# Shaping a nanobody against a bacterial YCII-related domain-containing protein

Target, a bacterial YCII-related domain-containing protein: MPDFMFVYHGGKPPESQEAIDKAMAAWGKWMQDHGPALTDAGNPVGMSKTVTSSGTTDNGGANPVSGYSIVSAADIAEACRIASSNPMVAGGGSVEVAEIVPISM

Starting nanobody (VHH): QVQLQESGGGLVQAGGSLRLSCAASGRTYFILLVGWFRQAPGKEREFVAAIGWYTDKTYDADSVKGRFAISRDNAKNTVYLQMNSLKPEDTAVYYCAANRSLRNYQNPEGYKYWGQGTQVTVSS

Predicted structure:
Amino acid sequence: MPDFMFVYHGGKPPESQEAIDKAMAAWGKWMQDHGPALTDAGNPVGMSKTVTSSGTTDNGGANPVSGYSIVSAADIAEACRIASSNPMVAGGGSVEVAEIVPISM
Amino acid sequence: QVQLQESGGGLVQAGGSLRLSCAASGRTYFILLVGWFRQAPGKEREFVAAIGWYTDKTYDADSVKGRFAISRDNAKNTVYLQMNSLKPEDTAVYYCAANRSLRNYQNPEGYKYWGQGTQVTVSS
């Protein structure tokens, strides 16, 4: 079954212990609902940089990455259904869903 | 943050049995895999067995296949290692470990959370 990279973008960092706890609860529920599909729960990431031939810019340019997961699904449509309930979507961020294409010889 | 606590180690005669327990606490819903590793004196930590946190898929090292069985009780957030037909070569400190990824389940360096270990000693 193919794997899909879920690339999280945007979202708001929690500003209090209460907001942290609420965010963790929402992520915990998503993990319990879709745990069988996960191959890597992933991590949040810090501030990003984008490097091109013309130089380096902060925060991934216009659409900074904020984290990732790896999800196994039959096809991209199923992967997107799993992504649609992710806390990033409700929280004003987004989930970029991309199939991981294994390199083999 | 996840905390793991092993129990059930001890001294047993060859051919005997022990059941190890690994109790998980903290943010356990972010775990995908729980594994057992062991380390004998002067040797590197070696993979024993692992079980999916959200699936019933299990993984066994060849050296313990047919003798050890891993299981999970989600109501107690606990993983068990049933060790049967124990041999002196099974003598080691046994560590429970948890991973946020199913990849490279045999590699101890991929596991983020570790217990303190429990000693298993098998006498001849």

The site has a helical part, including target M24, W27, G28, M31, Q32, G35 and P36, and a loop running from L38 to N43. The binder's CDR1 spans both, CDR2 rests on the helical part, and CDR3 follows the loop. Numbering is sequential along each chain and follows no antibody scheme.

Every structure and binding effect here is computed, and none is measured. Each mutant is built from and compared with the best design so far, called the reference. Substitutions are always in the binder.

## 1. R100Y

Binder R100 lies against target A41, pairs with it backbone to backbone, and hydrogen-bonds to the G42 backbone. R100Y is predicted to make a far poorer binder than the reference. The mutant has no reliable pose, so its contacts are unknown. A rigid ring may fit poorly beside this loop.

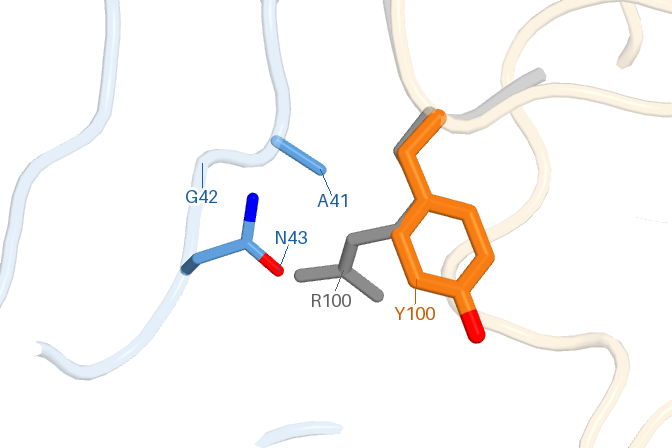
R100Y beside target A41, G42 and N43, with the old side chain gray, the new one orange and target residues blue. These views use one predicted model apiece and draw its polar contacts as dashes; some don't hold up in repeat predictions, and the text doesn't count them.

## 2. L32W

Binder L32, in CDR1, nestles against target L38, T39, D40 and A41. With L32W, the binder is expected to underperform the reference by a wide margin. No dependable binding geometry emerges. Tryptophan is also hydrophobic, but probably too large for the space leucine fills.

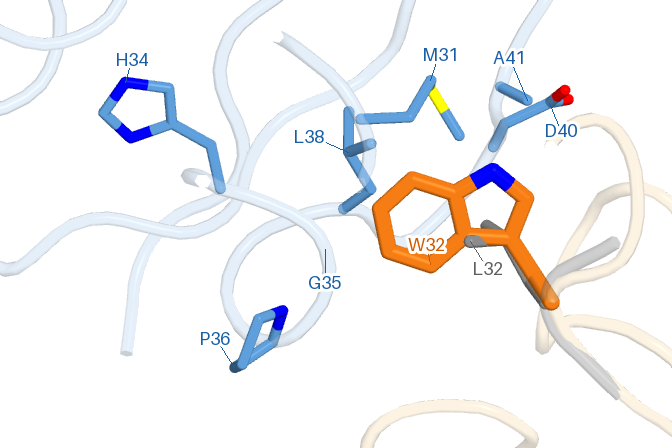
L32W laid onto the earlier design's pose, near target M31, G35, L38, D40 and A41.

## 3. L102K

Binder L102, in CDR3, touches target T39 and shares a backbone hydrogen bond with it. L102K is predicted to enhance affinity, and this mutant becomes the reference.

K102 keeps the backbone pairing, leans on target L38, and hydrogen-bonds to the backbones of P36 and L38. Binder R103 also gains contact with T39. Carbonyl oxygens near the end of a helix often lack partners, and lysine's long chain plausibly helps by bringing a charged donor to them.

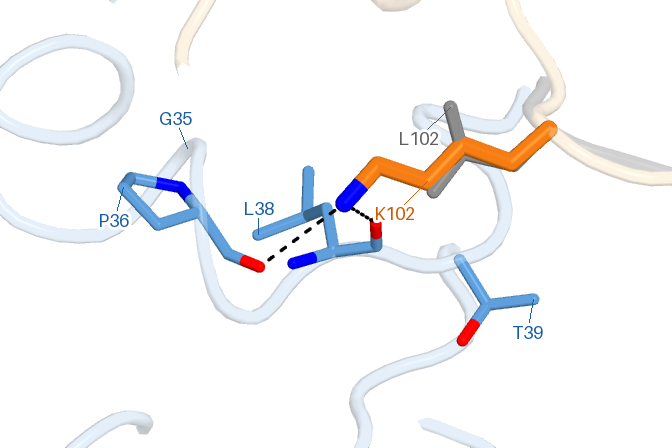
L102K with target G35, P36, L38 and T39.

## 4. N99S

Binder N99, in CDR3, makes no lasting contact with the target. Predicted affinity for N99S is essentially unaltered, and the reference stays. Serine makes no lasting contact either, which probably explains why this exchange of small polar residues matters little.

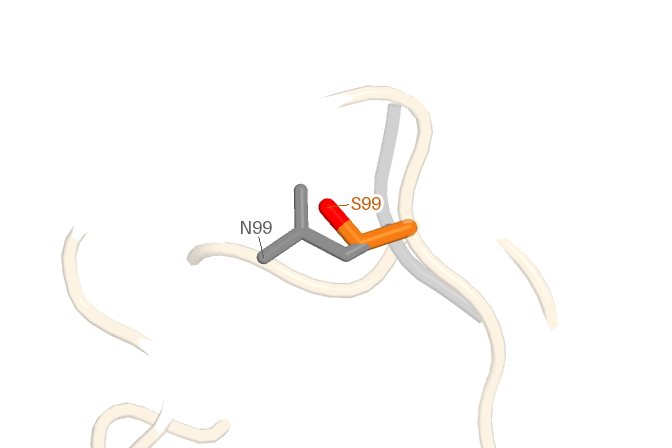
N99S, with no target residue close enough to be drawn.

## 5. K102H

Binder K102 hydrogen-bonds to the target backbone at P36, L38 and T39. If the binder takes on K102H, its modelled engagement is impaired, so lysine stays. Histidine retains only the backbone pairing with T39, and binder L32 loses its T39 contact. Like leucine, histidine apparently cannot offer a donor where lysine does.

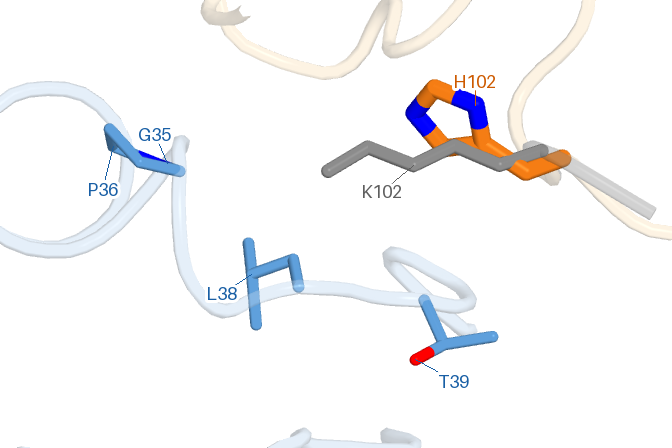
K102H with target G35, P36, L38 and T39.

## 6. Y54F, S101R and R103N

Binder Y54 covers target M31, Q32, G35 and P36. Binder S101 hydrogen-bonds to the T39 backbone and touches D40, while R103 touches T39 and forms a salt bridge with target D3. The prediction for Y54F, S101R and R103N together is sharply reduced binding.

F54 keeps the same neighbours, R101 trades the T39 hydrogen bond for a salt bridge with D40, and N103 loses steady contact. The new ion pair seems not to repay the losses, although no single substitution can be blamed.

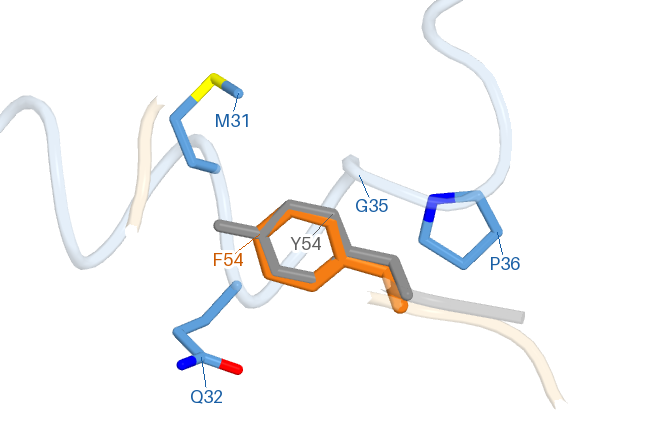
Y54F against target M31, Q32, G35 and P36.

## 7. S101Y

Binder S101 sits by target D40 and bonds to the T39 backbone. S101Y alone gives a much poorer predicted binder than the reference. Tyrosine still touches D40, but the hydrogen bond disappears. Binder R103 leaves T39, while binder Y29 gains target M24. The likely lesson is that serine is short enough to place its hydroxyl right at the target backbone.

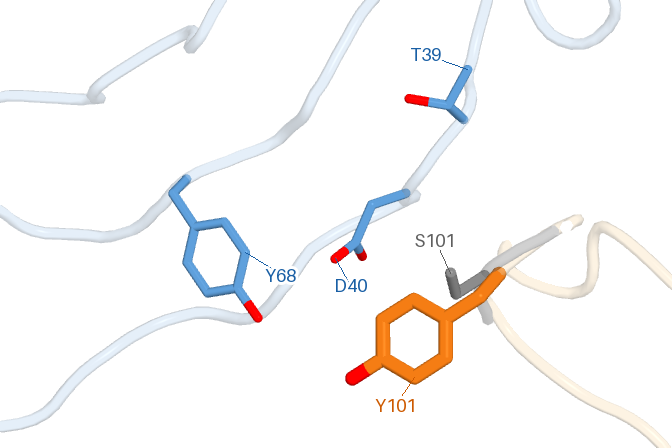
S101Y with target T39, D40 and Y68.

## 8. Y29W, L32F and R103I

In the reference, binder Y29 touches target G28 and M31, L32 meets the loop from L38 to A41, and R103 reaches D3 and T39. With Y29W, L32F and R103I, the binder is expected to fall far short of the reference. It cannot be placed reliably on the target. Extra bulk in CDR1 and removal of the salt bridge are both possible causes.

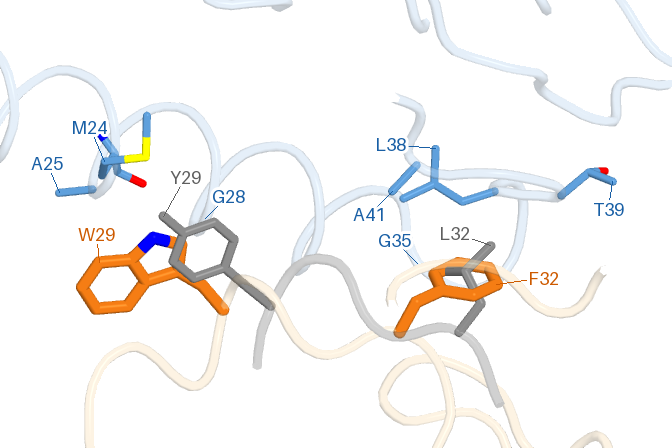
L32F and Y29W near target M24, G28, L38, T39 and A41.

## 9. R27K, F30Y and L32F

In CDR1, R27 touches target M24, F30 touches W27, M31 and A41, and L32 rests on the loop. Together, R27K, F30Y and L32F are predicted to reduce affinity greatly.

K27 and Y30 hold no steady contacts, and F32 keeps only L38 and A41. Binder Y29 shifts from G28 to M24, and Y54 loses G35 and P36. Such widespread change suggests that the larger side chains may disturb how the binder sits.

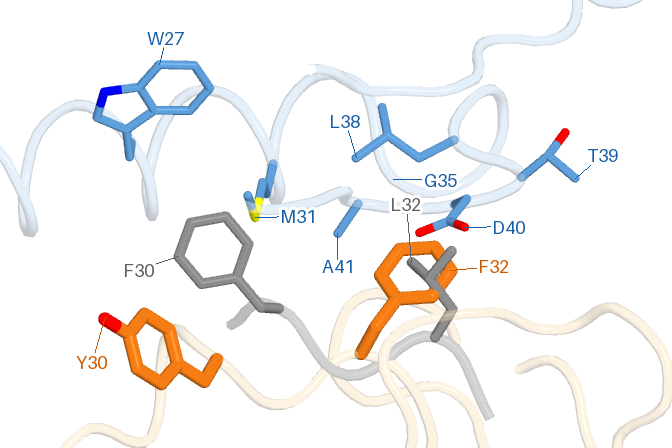
L32F and F30Y near target W27, M31, L38 and A41.

## 10. R100Q

Binder R100 hydrogen-bonds to the backbones of target A41 and G42. Computed affinity for R100Q is compromised, so arginine stays. Glutamine keeps both bonds, and the contacts therefore do not explain the decline.

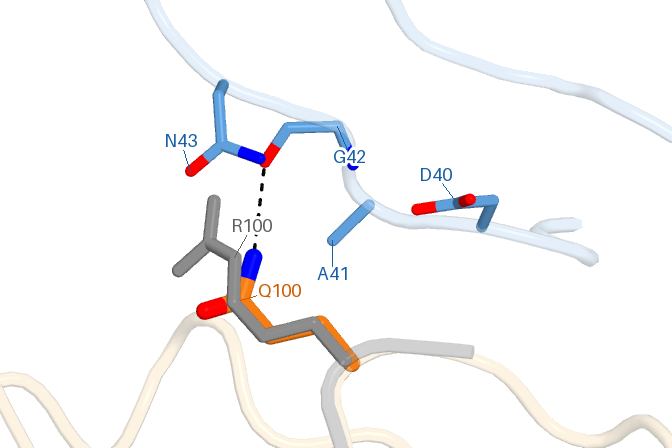
R100Q with target D40, A41, G42 and N43.

## 11. R27L, T55E and N99S

Binder R27 touches target M24, T55 in CDR2 touches P36, and N99 has no steady partner. If the binder takes on R27L, T55E and N99S, its engagement is expected to be enhanced. All three pass into the new reference.

L27 still meets M24, E55 only grazes P36, and binder K102 gains a hydrogen bond to the G35 backbone. Leucine may suit the nonpolar methionine better than arginine does. N99S was neutral alone, but the contributions within this combination cannot be separated.

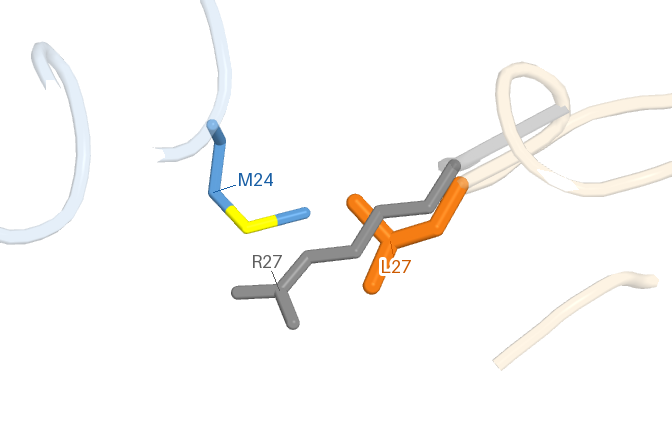
R27L beside target M24.

## 12. Y29M

Binder Y29 now touches only target G28. The prediction for Y29M is stronger binding, and this mutant becomes the reference. M29 contacts target M24, W27 and G28. Glycine leaves a shallow hollow on a helix, and flexible, nonpolar methionine probably follows that surface better than a flat ring.

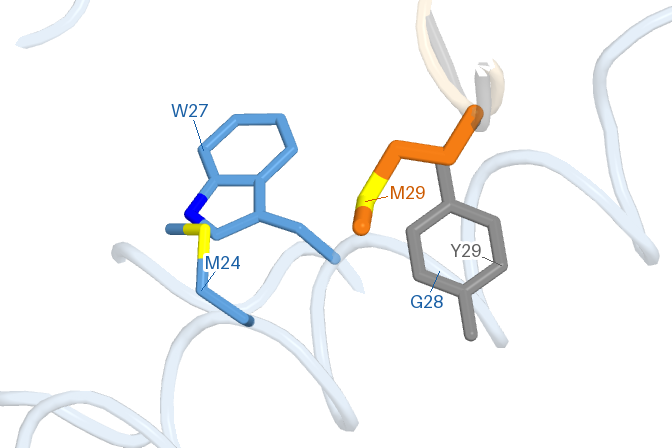
Y29M with target M24, W27 and G28.

## 13. L32Y, R100L and S101Y

Binder L32 touches target L38, D40 and A41, while R100 and S101 bond to the loop's backbone. L32Y, R100L and S101Y are predicted to make a far poorer binder than the reference. No trustworthy pose results. S101Y was already unfavorable alone, and the other substitutions may further disturb the fit along the same loop.

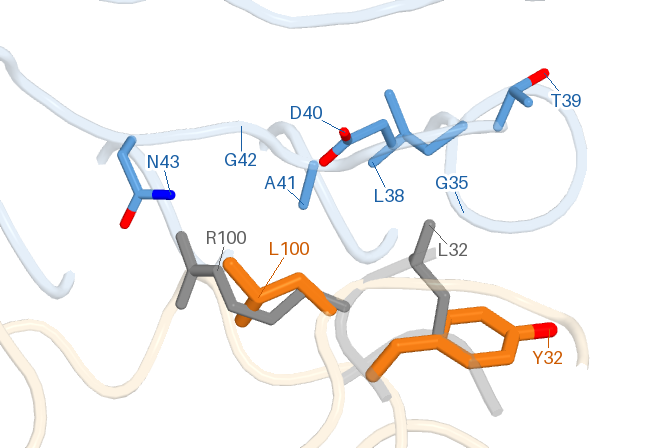
R100L and L32Y with target G35 and the loop from L38 to N43.

## 14. Y54A, R100K and S101R

Binder Y54 covers target M31, Q32, G35 and P36, R100 bonds to A41 and G42, and S101 bonds to T39. With Y54A, R100K and S101R, the modelled binder greatly underperforms the reference.

K100 keeps arginine's bonds, rests on A41 and adds a hydrogen bond to N43. R101 again exchanges the T39 bond for a D40 salt bridge. A54 scarcely reaches the helical surface, and binder M29 loses W27. Added polar contacts apparently cannot replace the lost aromatic packing and serine hydrogen bond.

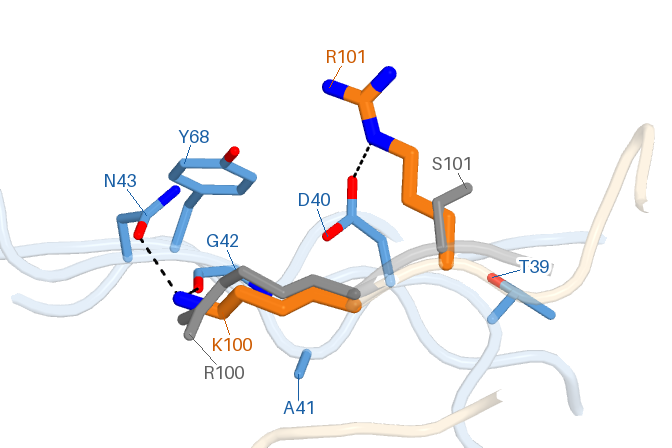
R100K and S101R with target T39 to N43 and Y68.

## 15. L32S, Y54R and S101A

Binder L32 and S101 meet the target loop, while Y54 covers the patch around M31 and P36. Predicted affinity for L32S, Y54R and S101A is severely compromised. The mutant finds no convincing pose. It gives up a nonpolar side chain, an aromatic ring and a hydrogen-bonding hydroxyl, any of which could matter.

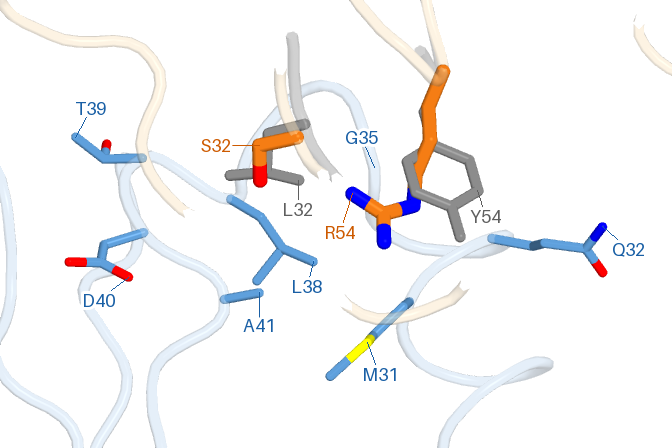
Y54R and L32S near target M31, Q32, G35 and L38 to A41.

## 16. L32Q

Binder L32 lies against target L38, D40 and A41. With L32Q, engagement is expected to be greatly impaired, and leucine stays.

Q32 only brushes target M31, G35, L38 and A41. Binder L27 and S101 pick up contacts with M24 and D40 respectively, but M29 loses W27, E55 loses P36, and K102 loses its G35 bond. Glutamine is close to leucine in size, so this position probably needs nonpolar character as well as a compact shape.

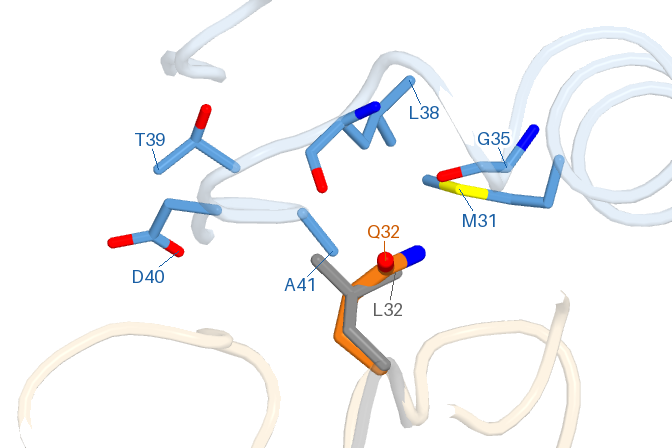
L32Q with target M31, G35 and L38 to A41.

## What this target wants

The best design overall: QVQLQESGGGLVQAGGSLRLSCAASGLTMFILLVGWFRQAPGKEREFVAAIGWYEDKTYDADSVKGRFAISRDNAKNTVYLQMNSLKPEDTAVYYCAASRSKRNYQNPEGYKYWGQGTQVTVSS

It carries R27L, Y29M, T55E, N99S and L102K. Its interface is confidently modelled, and it is predicted to bind far better than the starting nanobody.

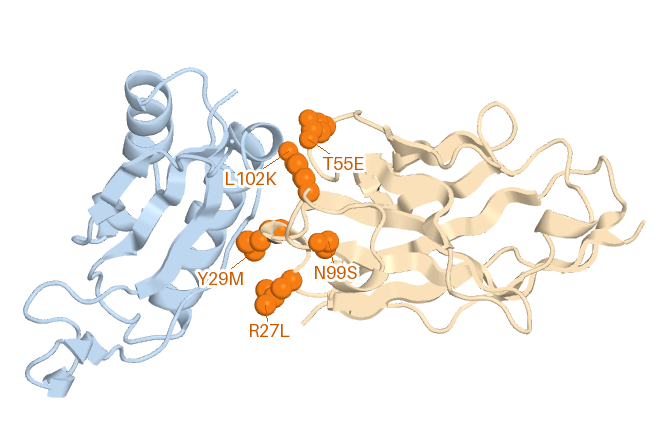
The final complex, with the target pale blue, the binder pale orange and side chains that differ from the start as orange spheres.

On the target's helical surface, the predictions favor nonpolar packing: flexible binder M29 over M24, W27 and G28, F30 against W27 and M31, and aromatic Y54 across M31, Q32, G35 and P36. Binder positions 30 and 54 change only in combinations, so their preferences are less certain, as are those for L27, E55 and R103.

Along the target loop, the predictions favor leucine at binder position 32 and hydrogen bonds from CDR3 to the target backbone, with arginine at 100, a small serine at 101 and a long lysine donor at 102. They argue against aromatic or polar residues at 32, rings at 100 to 102, and giving up packing or backbone hydrogen bonds for a salt bridge to target D40.